# What Makes a Better Binder for a Leucine-Rich Repeat Target?

The target is a leucine-rich repeat-containing N-terminal plant-type domain-containing protein from Petrosaviidae. The binder is a minibinder of 79 residues. Every structure and outcome here comes from a structure prediction model; none has been tested in the laboratory.

Target sequence: MCPFPFGHAHTLEQAKKFLSGPIPASLGDPKWGVIDLSRNELTGDASVLFGAAKPTTQIDISRNRFGFDLTGVTFPVNSTALDMNHNMIYGEIPAQINAVGGLVLFNVSYNRLCGEIPSGSVTAKFDEYSYLHNKCLCGAPLPACKSD

Starting binder sequence: MPKLTDAERERFKRKVEEVAAEVGPEDSPQYQLAGLLQRAVSAQKVALDDGYKILDLIGAGDLLEMNREYHRAKEKADE

The predicted pose of the binder on its target:
Amino acid sequence: MCPFPFGHAHTLEQAKKFLSGPIPASLGDPKWGVIDLSRNELTGDASVLFGAAKPTTQIDISRNRFGFDLTGVTFPVNSTALDMNHNMIYGEIPAQINAVGGLVLFNVSYNRLCGEIPSGSVTAKFDEYSYLHNKCLCGAPLPACKSD
Amino acid sequence: MPKLTDAERERFKRKVEEVAAEVGPEDSPQYQLAGLLQRAVSAQKVALDDGYKILDLIGAGDLLEMNREYHRAKEKADE
């Protein structure tokens, strides 16, 4: 029986939930269509998997121990799904997210993000469940940022 | 989470294919999300019954509720 015909070309997907330690920087070099490293014990900097010009349409690094600065990261502009929940990612959500016009699945909850959620047509698509449980993230759909 | 039988896997795969054929070209967000969902259910990162619910939302074009249900289903599966 032929495999299901969708979306498996150039897929980075783990066979088991035992991966730990940092990913090598060269893991970002292939032109992945789909990245799923979710539910492992991976650590360190995952920013090499991102980039506005990358052809990647789906990235799931959720439920790991990644810890890196999201500020200044750019997301593949053709992405439809970006799932980063349950990590130790810090910094701010980059405003470039609002250039990812086809994004329909997004979750950065359970991280250490701060700053104002960038206002825009893309970020406005998602409710608070995509953003909750961060260090000091603020702005709609979360409570407004405090003036300090 | 219960292990999927071969029959359950095949039935869900066929339903995904049916919905994908209805929602448009392979580069559309809904088509790509159907494939994402099929992979998530097959890997048992989303329970089968939640998979059918989310697939219906994809087919209906209710993408905000699909995002919320997908997120909820993944959290539930980790319990």

The starting binder meets the target along several helices. Val16 and Ala20 on helix 1 and Tyr31 on helix 2 pack against target Phe6, in a loop near the target's start. Further along helix 2, Leu33 and Leu36 lie on target Leu105, while Gln32 and Arg39 hydrogen-bond to target Gln58. Lys45, in a loop, pairs with target Asp36. Helix 4 brings Asn67, Tyr70 and His71 to the region around target Leu105 to Asn107, and its Lys74 and Asp78 form salt bridges with target Asp60 and Asp83, and with target Arg39 and Arg63.

Each design below changes the parent, meaning the best design so far.

## Design 1: Glu17Phe and Asp78Ser

Q: The parent is the starting binder. Glu17 on helix 1 becomes Phe, and Asp78 on helix 4 becomes Ser. What happens to predicted binding?

A: The pair is predicted to diminish binding severely, so the parent stays. Glu17 has only a light contact with target Pro5, but Asp78 holds salt bridges to target Arg39 and Arg63. The model finds no settled placement for the new design. Serine carries no charge, so losing both salt bridges probably contributes; the share due to Glu17Phe is unknown.

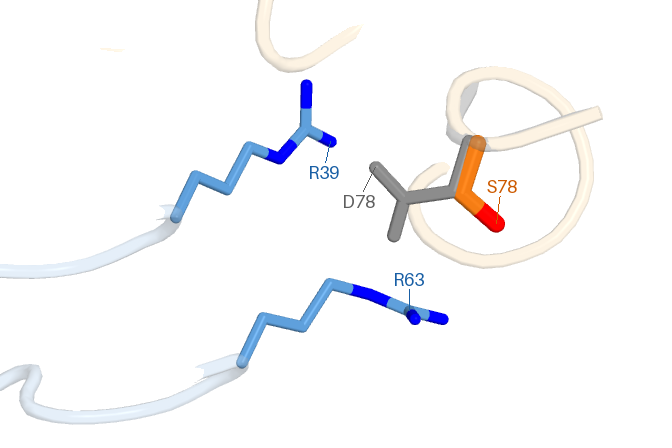
Asp78Ser laid onto the parent's pose, with the old side chain in gray, the new one in orange and target residues Arg39 and Arg63 in blue. Here and below, any dashes link polar atoms that lie close in one sampled model; a bond that most other predictions lack is treated as absent in the text.

## Design 2: Lys13Phe and His71Phe

Q: Two positions become phenylalanine: Lys13 on helix 1, which has no steady target contact, and His71 on helix 4, which hydrogen-bonds to target Asn107. Does the exchange pay?

A: Yes, this is a better predicted binder, and both mutations enter the parent. Phe13 now packs on target Pro3. Phe71 gives up the hydrogen bond but packs on target Asp83, Phe106 and Asn107. A likely reason is that a nonpolar ring suits the surface beside Phe106, though the two mutations are not separated.

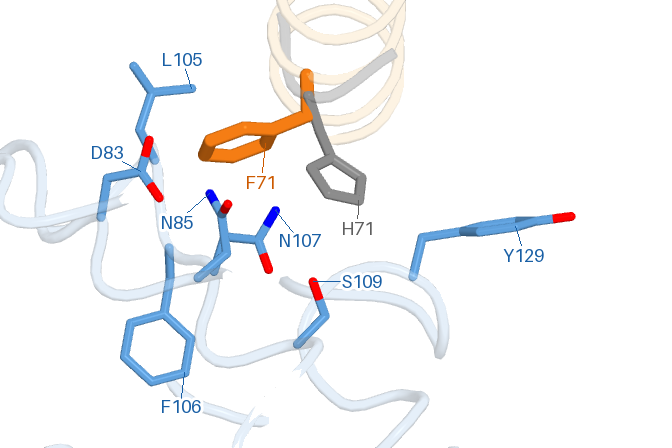
Close-up of His71Phe with target residues Asp83, Phe106, Asn107 and Tyr129 among those drawn.

## Design 3: Glu26Lys and Gln38Tyr

Q: Glu26, in a loop away from the target, becomes Lys. Gln38 on helix 2, which only grazes target Phe6, becomes Tyr. Is there a change?

A: Predicted binding stays about level, and the parent is kept. Lys26 touches nothing steadily, just like Glu26. Tyr38 packs on target Phe4, and Phe13 adds packing on target Pro5. These extra contacts bring no clear predicted gain, and the contacts alone do not say why.

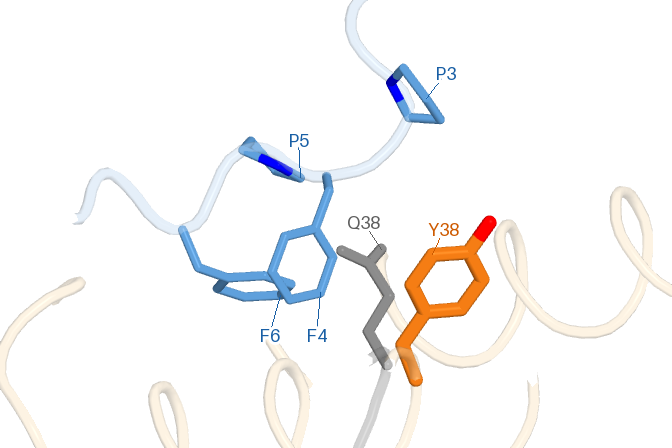
Close-up of Gln38Tyr near target residues Pro3, Phe4, Pro5 and Phe6.

## Design 4: Gln32Glu and Leu36Met

Q: On helix 2, Gln32 becomes Glu and Leu36 becomes Met. Both swaps are close in size. Are they harmless?

A: No, the design is a poorer predicted binder, and the parent stays. Gln32 hydrogen-bonds to target Thr57 and Thr80 through its side chain and to target Gln58 through its backbone. Glu32 keeps the backbone bond and the one to Thr57 and gains one to Gln58, but loses the one to Thr80. Met36 packs on target Gln58 and Leu105 as Leu36 does. The altered hydrogen bonding may therefore matter more, though this is only an inference.

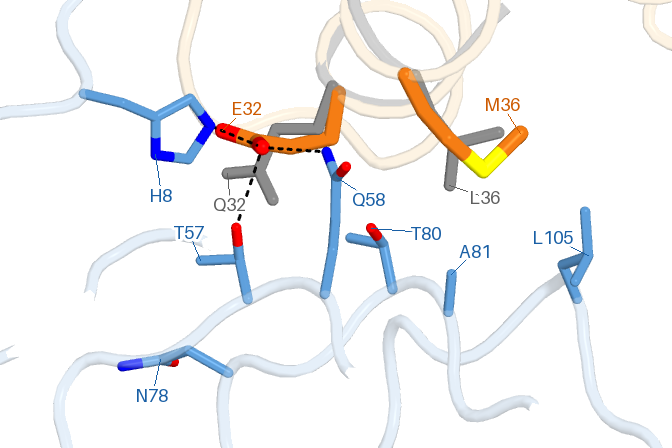
Close-up of Gln32Glu and Leu36Met, with target residues Thr57, Gln58, Thr80 and Leu105 among those drawn.

## Design 5: Leu36Ala and Lys45Ser

Q: Leu36 on helix 2 shrinks to Ala, and the loop residue Lys45 becomes Ser. How does the design fare?

A: It is predicted to diminish binding by a large margin, and it is not adopted. Ala36 loses the packing on target Leu105 and only brushes Gln58. Ser45 still packs on target Arg39 but loses the salt bridge to Asp36 and the hydrogen bond to Ser38. Gln32 also stops packing on target Thr57. Both replacements are smaller and leave less to hold the target, but their shares cannot be told apart.

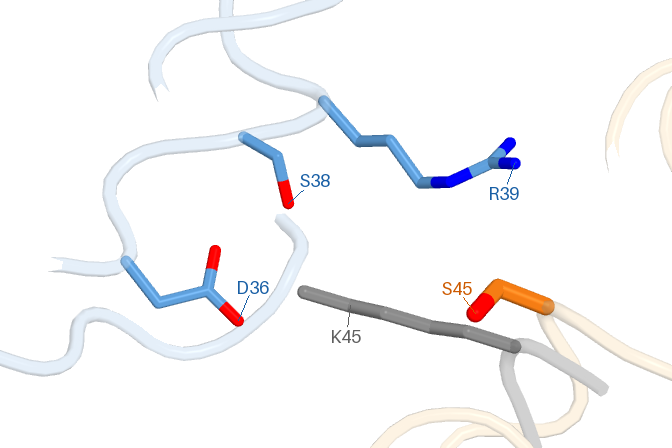
Close-up of Lys45Ser with target residues Asp36, Ser38 and Arg39.

## Design 6: Val16Ile and Lys74Pro

Q: Val16 on helix 1 packs on target Phe6 and becomes the slightly larger Ile. Lys74 on helix 4 becomes Pro. What follows?

A: A far poorer predicted binder follows, with no reliable placement on the target, so the parent is unchanged. Lys74 makes salt bridges to target Asp60 and Asp83. Proline has no charge to replace them and tends to disrupt a helix, which makes it the likelier problem, though Val16Ile is not tested alone.

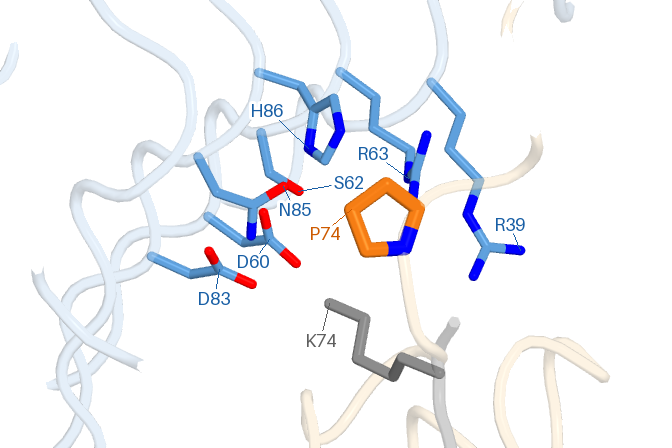
Lys74Pro laid onto the parent's pose, with target residues Asp60, Asp83, Arg39 and Arg63 among those drawn.

## Design 7: Pro29Glu and Phe71Gln

Q: Pro29, on helix 2, becomes Glu. Phe71, on helix 4, becomes Gln, which can hydrogen-bond but has no ring. Which way does the prediction move?

A: It moves down: the design is a poorer predicted binder, and the parent remains. Glu29 keeps the packing on target Gly102 and Val104 and adds Thr80. Gln71 gains a hydrogen bond to target Asn107 but loses the packing on Asp83, Phe106 and Asn107. Asn67 also loses its hydrogen bond to the backbone of target Phe106. The lost ring at position 71 is a plausible cause, but not an isolated one.

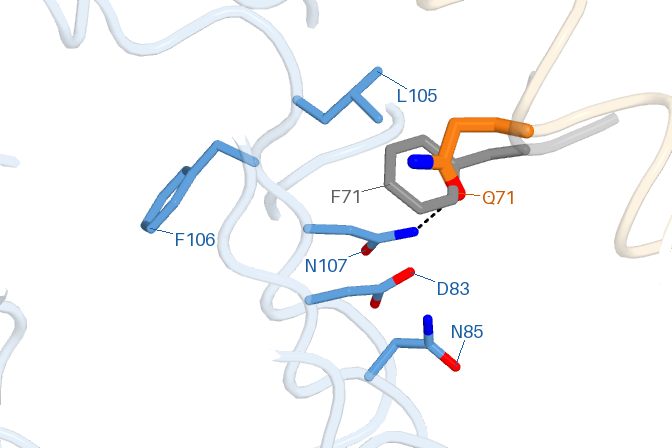
Close-up of Phe71Gln with target residues Asp83, Leu105, Phe106 and Asn107 among those drawn.

## Design 8: Leu33Phe and Gln44Val

Q: Leu33 on helix 2 packs on target Val104 and Leu105 and becomes the bulkier Phe. Gln44, a loop residue lightly touching target Arg39, becomes Val. Does more nonpolar surface help?

A: Not here. The pair is predicted to diminish binding heavily, the binder no longer settles in a dependable position, and the parent stays. Phenylalanine may be too large for the space Leu33 fills, but Gln44Val changes at the same time.

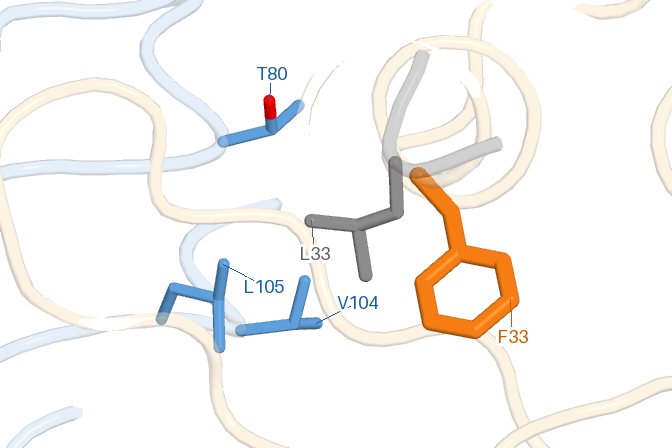
Leu33Phe laid onto the parent's pose, with target residues Thr80, Val104 and Leu105.

## Design 9: Phe13Gln and Asn67Phe

Q: Phe13, packed on target Pro3, becomes Gln. Asn67 on helix 4 becomes Phe. Can a ring replace the asparagine?

A: This pairing is a much poorer predicted binder, without a trustworthy pose, and is dropped. Asn67 packs on target Leu105 and hydrogen-bonds to Ser130 and to the backbone of Phe106. Phenylalanine cannot make side-chain hydrogen bonds of that kind, which may be part of the cost. The loss of Phe13 may add to it.

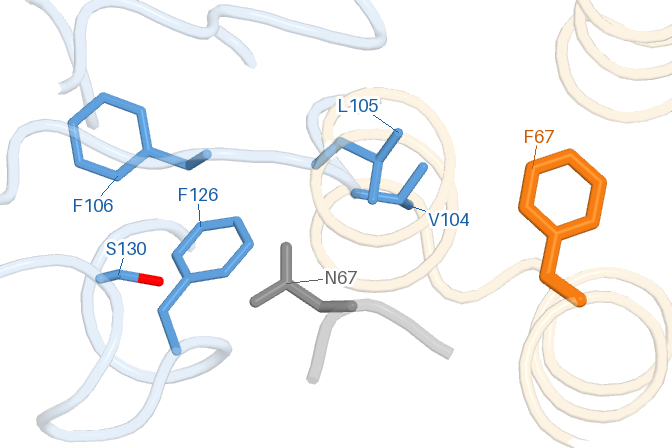
Asn67Phe laid onto the parent's pose, with target residues Leu105, Phe106, Phe126 and Ser130 among those drawn.

## Design 10: Gln44Ile and Asn67Val

Q: The same two regions change again: Gln44 in the loop becomes Ile, and Asn67 on helix 4 becomes Val. Is a smaller nonpolar residue at 67 tolerated?

A: Apparently not in this pairing, which is predicted to diminish binding greatly and leaves the binder's placement unresolved. The parent holds. Valine, like phenylalanine, lacks the polar group behind Asn67's hydrogen bonds to target Ser130 and the Phe106 backbone. That is a reasonable explanation, although Gln44Ile could also contribute.

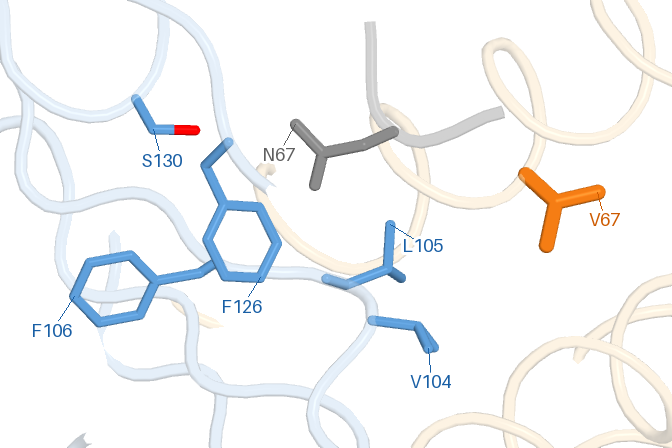
Asn67Val laid onto the parent's pose, with target residues Leu105, Phe106, Phe126 and Ser130 among those drawn.

## Design 11: Gln30Pro and Leu64Glu

Q: Gln30 on helix 2 has no steady target contact and becomes Pro. Leu64 on helix 4 packs on target Phe126 and Asp127 and becomes Glu. What does the model say?

A: It calls this a better predicted binder, and both mutations join the parent. Yet the contacts shrink: neither Pro30 nor Glu64 touches the target steadily, and Pro29 loses its packing on target Val104. The contacts do not explain the gain.

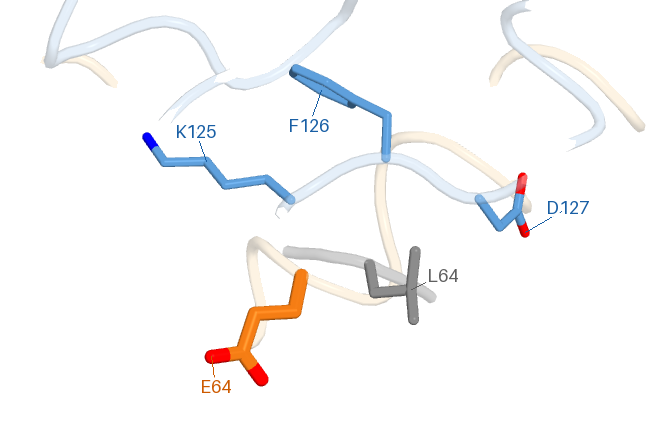
Close-up of Leu64Glu with target residues Lys125, Phe126 and Asp127.

## Design 12: Pro29Thr and Lys45Phe

Q: Pro29 becomes Thr, and Lys45, with its salt bridge to target Asp36, becomes Phe. Is the lost charge costly?

A: Overall, predicted binding is about the same, and the parent is kept. Thr29 still packs on target Thr80 but not Gly102. Phe45 loses the salt bridge and hydrogen bonds, yet packs on target Ala15, Lys16 and Arg39. Elsewhere, Met66 gains packing on target Val104, while Val16 loses its hold on Phe6. New packing may offset lost polar contacts.

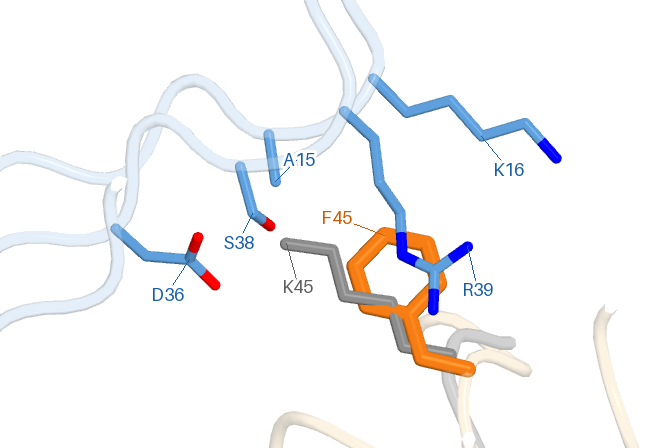
Close-up of Lys45Phe with target residues Ala15, Lys16, Asp36, Ser38 and Arg39.

## Design 13: Met66Val and Asn67Tyr

Q: Neighbors on helix 4 change together: Met66, packed on target Leu105, becomes Val, and Asn67 becomes Tyr. Does the design gain or lose?

A: It gains: this pair is predicted to boost binding, and both mutations are carried forward. Val66 only grazes Leu105. Tyr67, however, packs on target Leu105, Phe126 and Asp127 and hydrogen-bonds to Asp127, the Asp127 backbone and Ser130. Tyrosine combines a ring with a polar hydroxyl, which probably suits this mixed patch.

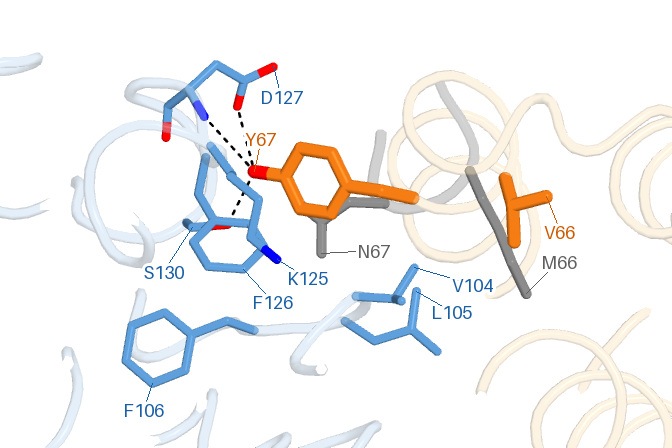
Close-up of Asn67Tyr and Met66Val, with target residues Leu105, Phe126, Asp127 and Ser130 among those drawn.

## Design 14: Leu33Phe and Ala34Asn

Q: Leu33Phe returns, now beside Ala34Asn. Ala34 packs on target Phe6. Does the new setting change the picture?

A: No, the design is a far poorer predicted binder with no clear docking position, and the parent stands. Phenylalanine's extra bulk at 33 remains a possible problem. Asparagine also puts a polar group where a small nonpolar one meets Phe6, so the blame cannot be divided.

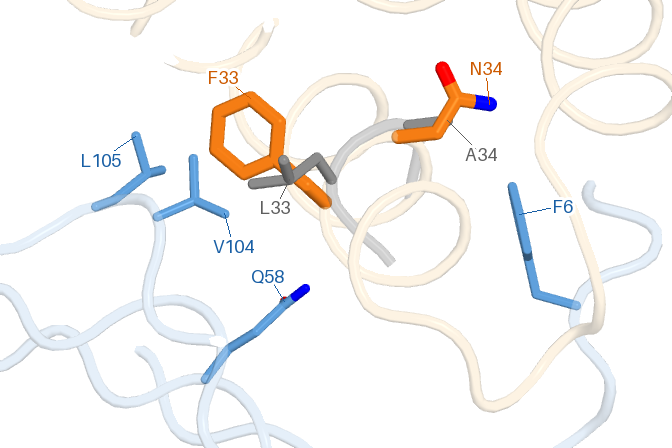
Leu33Phe and Ala34Asn laid onto the parent's pose, with target residues Phe6, Gln58, Val104 and Leu105.

## Design 15: Gly35Phe and Phe71Asn

Q: Gly35 on helix 2, lightly touching target Phe4 and Phe6, becomes Phe. Phe71 on helix 4 becomes Asn. What is the effect?

A: The effect is a large predicted loss of binding, and the parent is retained. Phe35 finds no steady contact, and Tyr31 loses its packing on target Phe6. Asn71 makes only faint contact with target Phe106, Asn107 and Ser130, where Phe71 packs firmly. Bulk at 35 and the missing ring at 71 may both hurt.

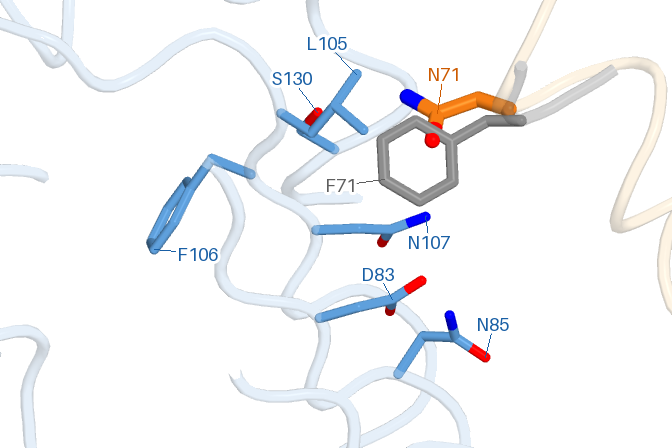
Close-up of Phe71Asn with target residues Asp83, Leu105, Phe106 and Asn107 among those drawn.

## Design 16: Glu17Tyr and Tyr67Ser

Q: Glu17, which packs on target Pro5, becomes Tyr, and Tyr67 becomes Ser. Is a small polar residue enough at 67?

A: The prediction says no: this is a poorer binder than the parent, which stays in place. Tyr17 adds packing on target Cys2 and keeps Pro5. Ser67 keeps just one hydrogen bond, to the backbone of target Val104, and loses Tyr67's contacts with Leu105, Phe126, Asp127 and Ser130. Its small size is the likely weakness.

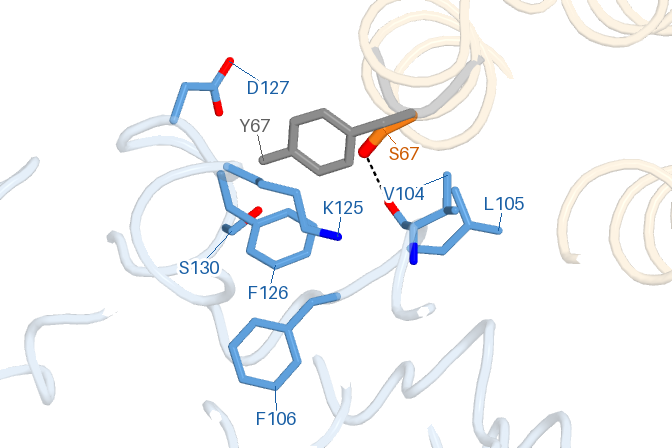
Close-up of Tyr67Ser, with target residues Val104, Leu105, Phe126, Asp127 and Ser130 among those drawn.

## The best design

The overall best is the parent after design 13. It carries Lys13Phe, His71Phe, Gln30Pro, Leu64Glu, Met66Val and Asn67Tyr, and is predicted to bind far better than the starting binder.

Final binder sequence: MPKLTDAERERFFRKVEEVAAEVGPEDSPPYQLAGLLQRAVSAQKVALDDGYKILDLIGAGDLEEVYREYFRAKEKADE

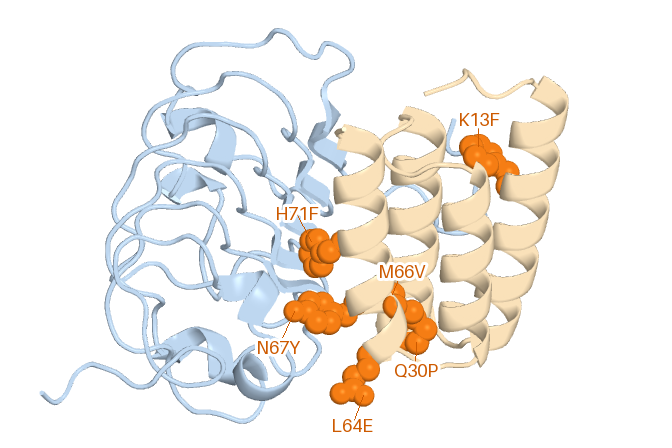
The whole final complex, with the target in pale blue, the binder in pale orange and the side chains that differ from the start as orange spheres.

## What this target wants from a binder

Q: Which positions carry the predicted interface, and what does each need?

A: The predictions favor an aromatic, nonpolar residue at 71, against target Asp83 and Leu105 to Asn107: Phe does better than His, and designs with Gln or Asn do worse. At 67 they favor Tyr, which offers both a ring and a hydroxyl to target Leu105, Phe126, Asp127 and Ser130. Designs with Phe, Val or Ser there all fall behind. Every one of these comparisons includes a second mutation, so the lessons are likely rather than proven.

On helix 2, medium-sized nonpolar residues at 33 and 36 suit target Leu105. Small nonpolar residues at 16, 20 and 34, with Tyr31, cover target Phe6. Lys74 and Asp78 answer target charges of opposite sign. Lys45 does too, but Phe45 comes out level in one pairing.

Q: What is best avoided?

A: The predictions count against Phe at 33, which fails in two different pairings, and against designs that lose the charges at 74 or 78. They also give reason for caution about shrinking Leu36 or adding bulk at 35. More contact is not always better: Leu64Glu gives up packing within a design that improves, and Tyr38 adds packing without a clear gain. Whether any of these designs truly binds remains unknown.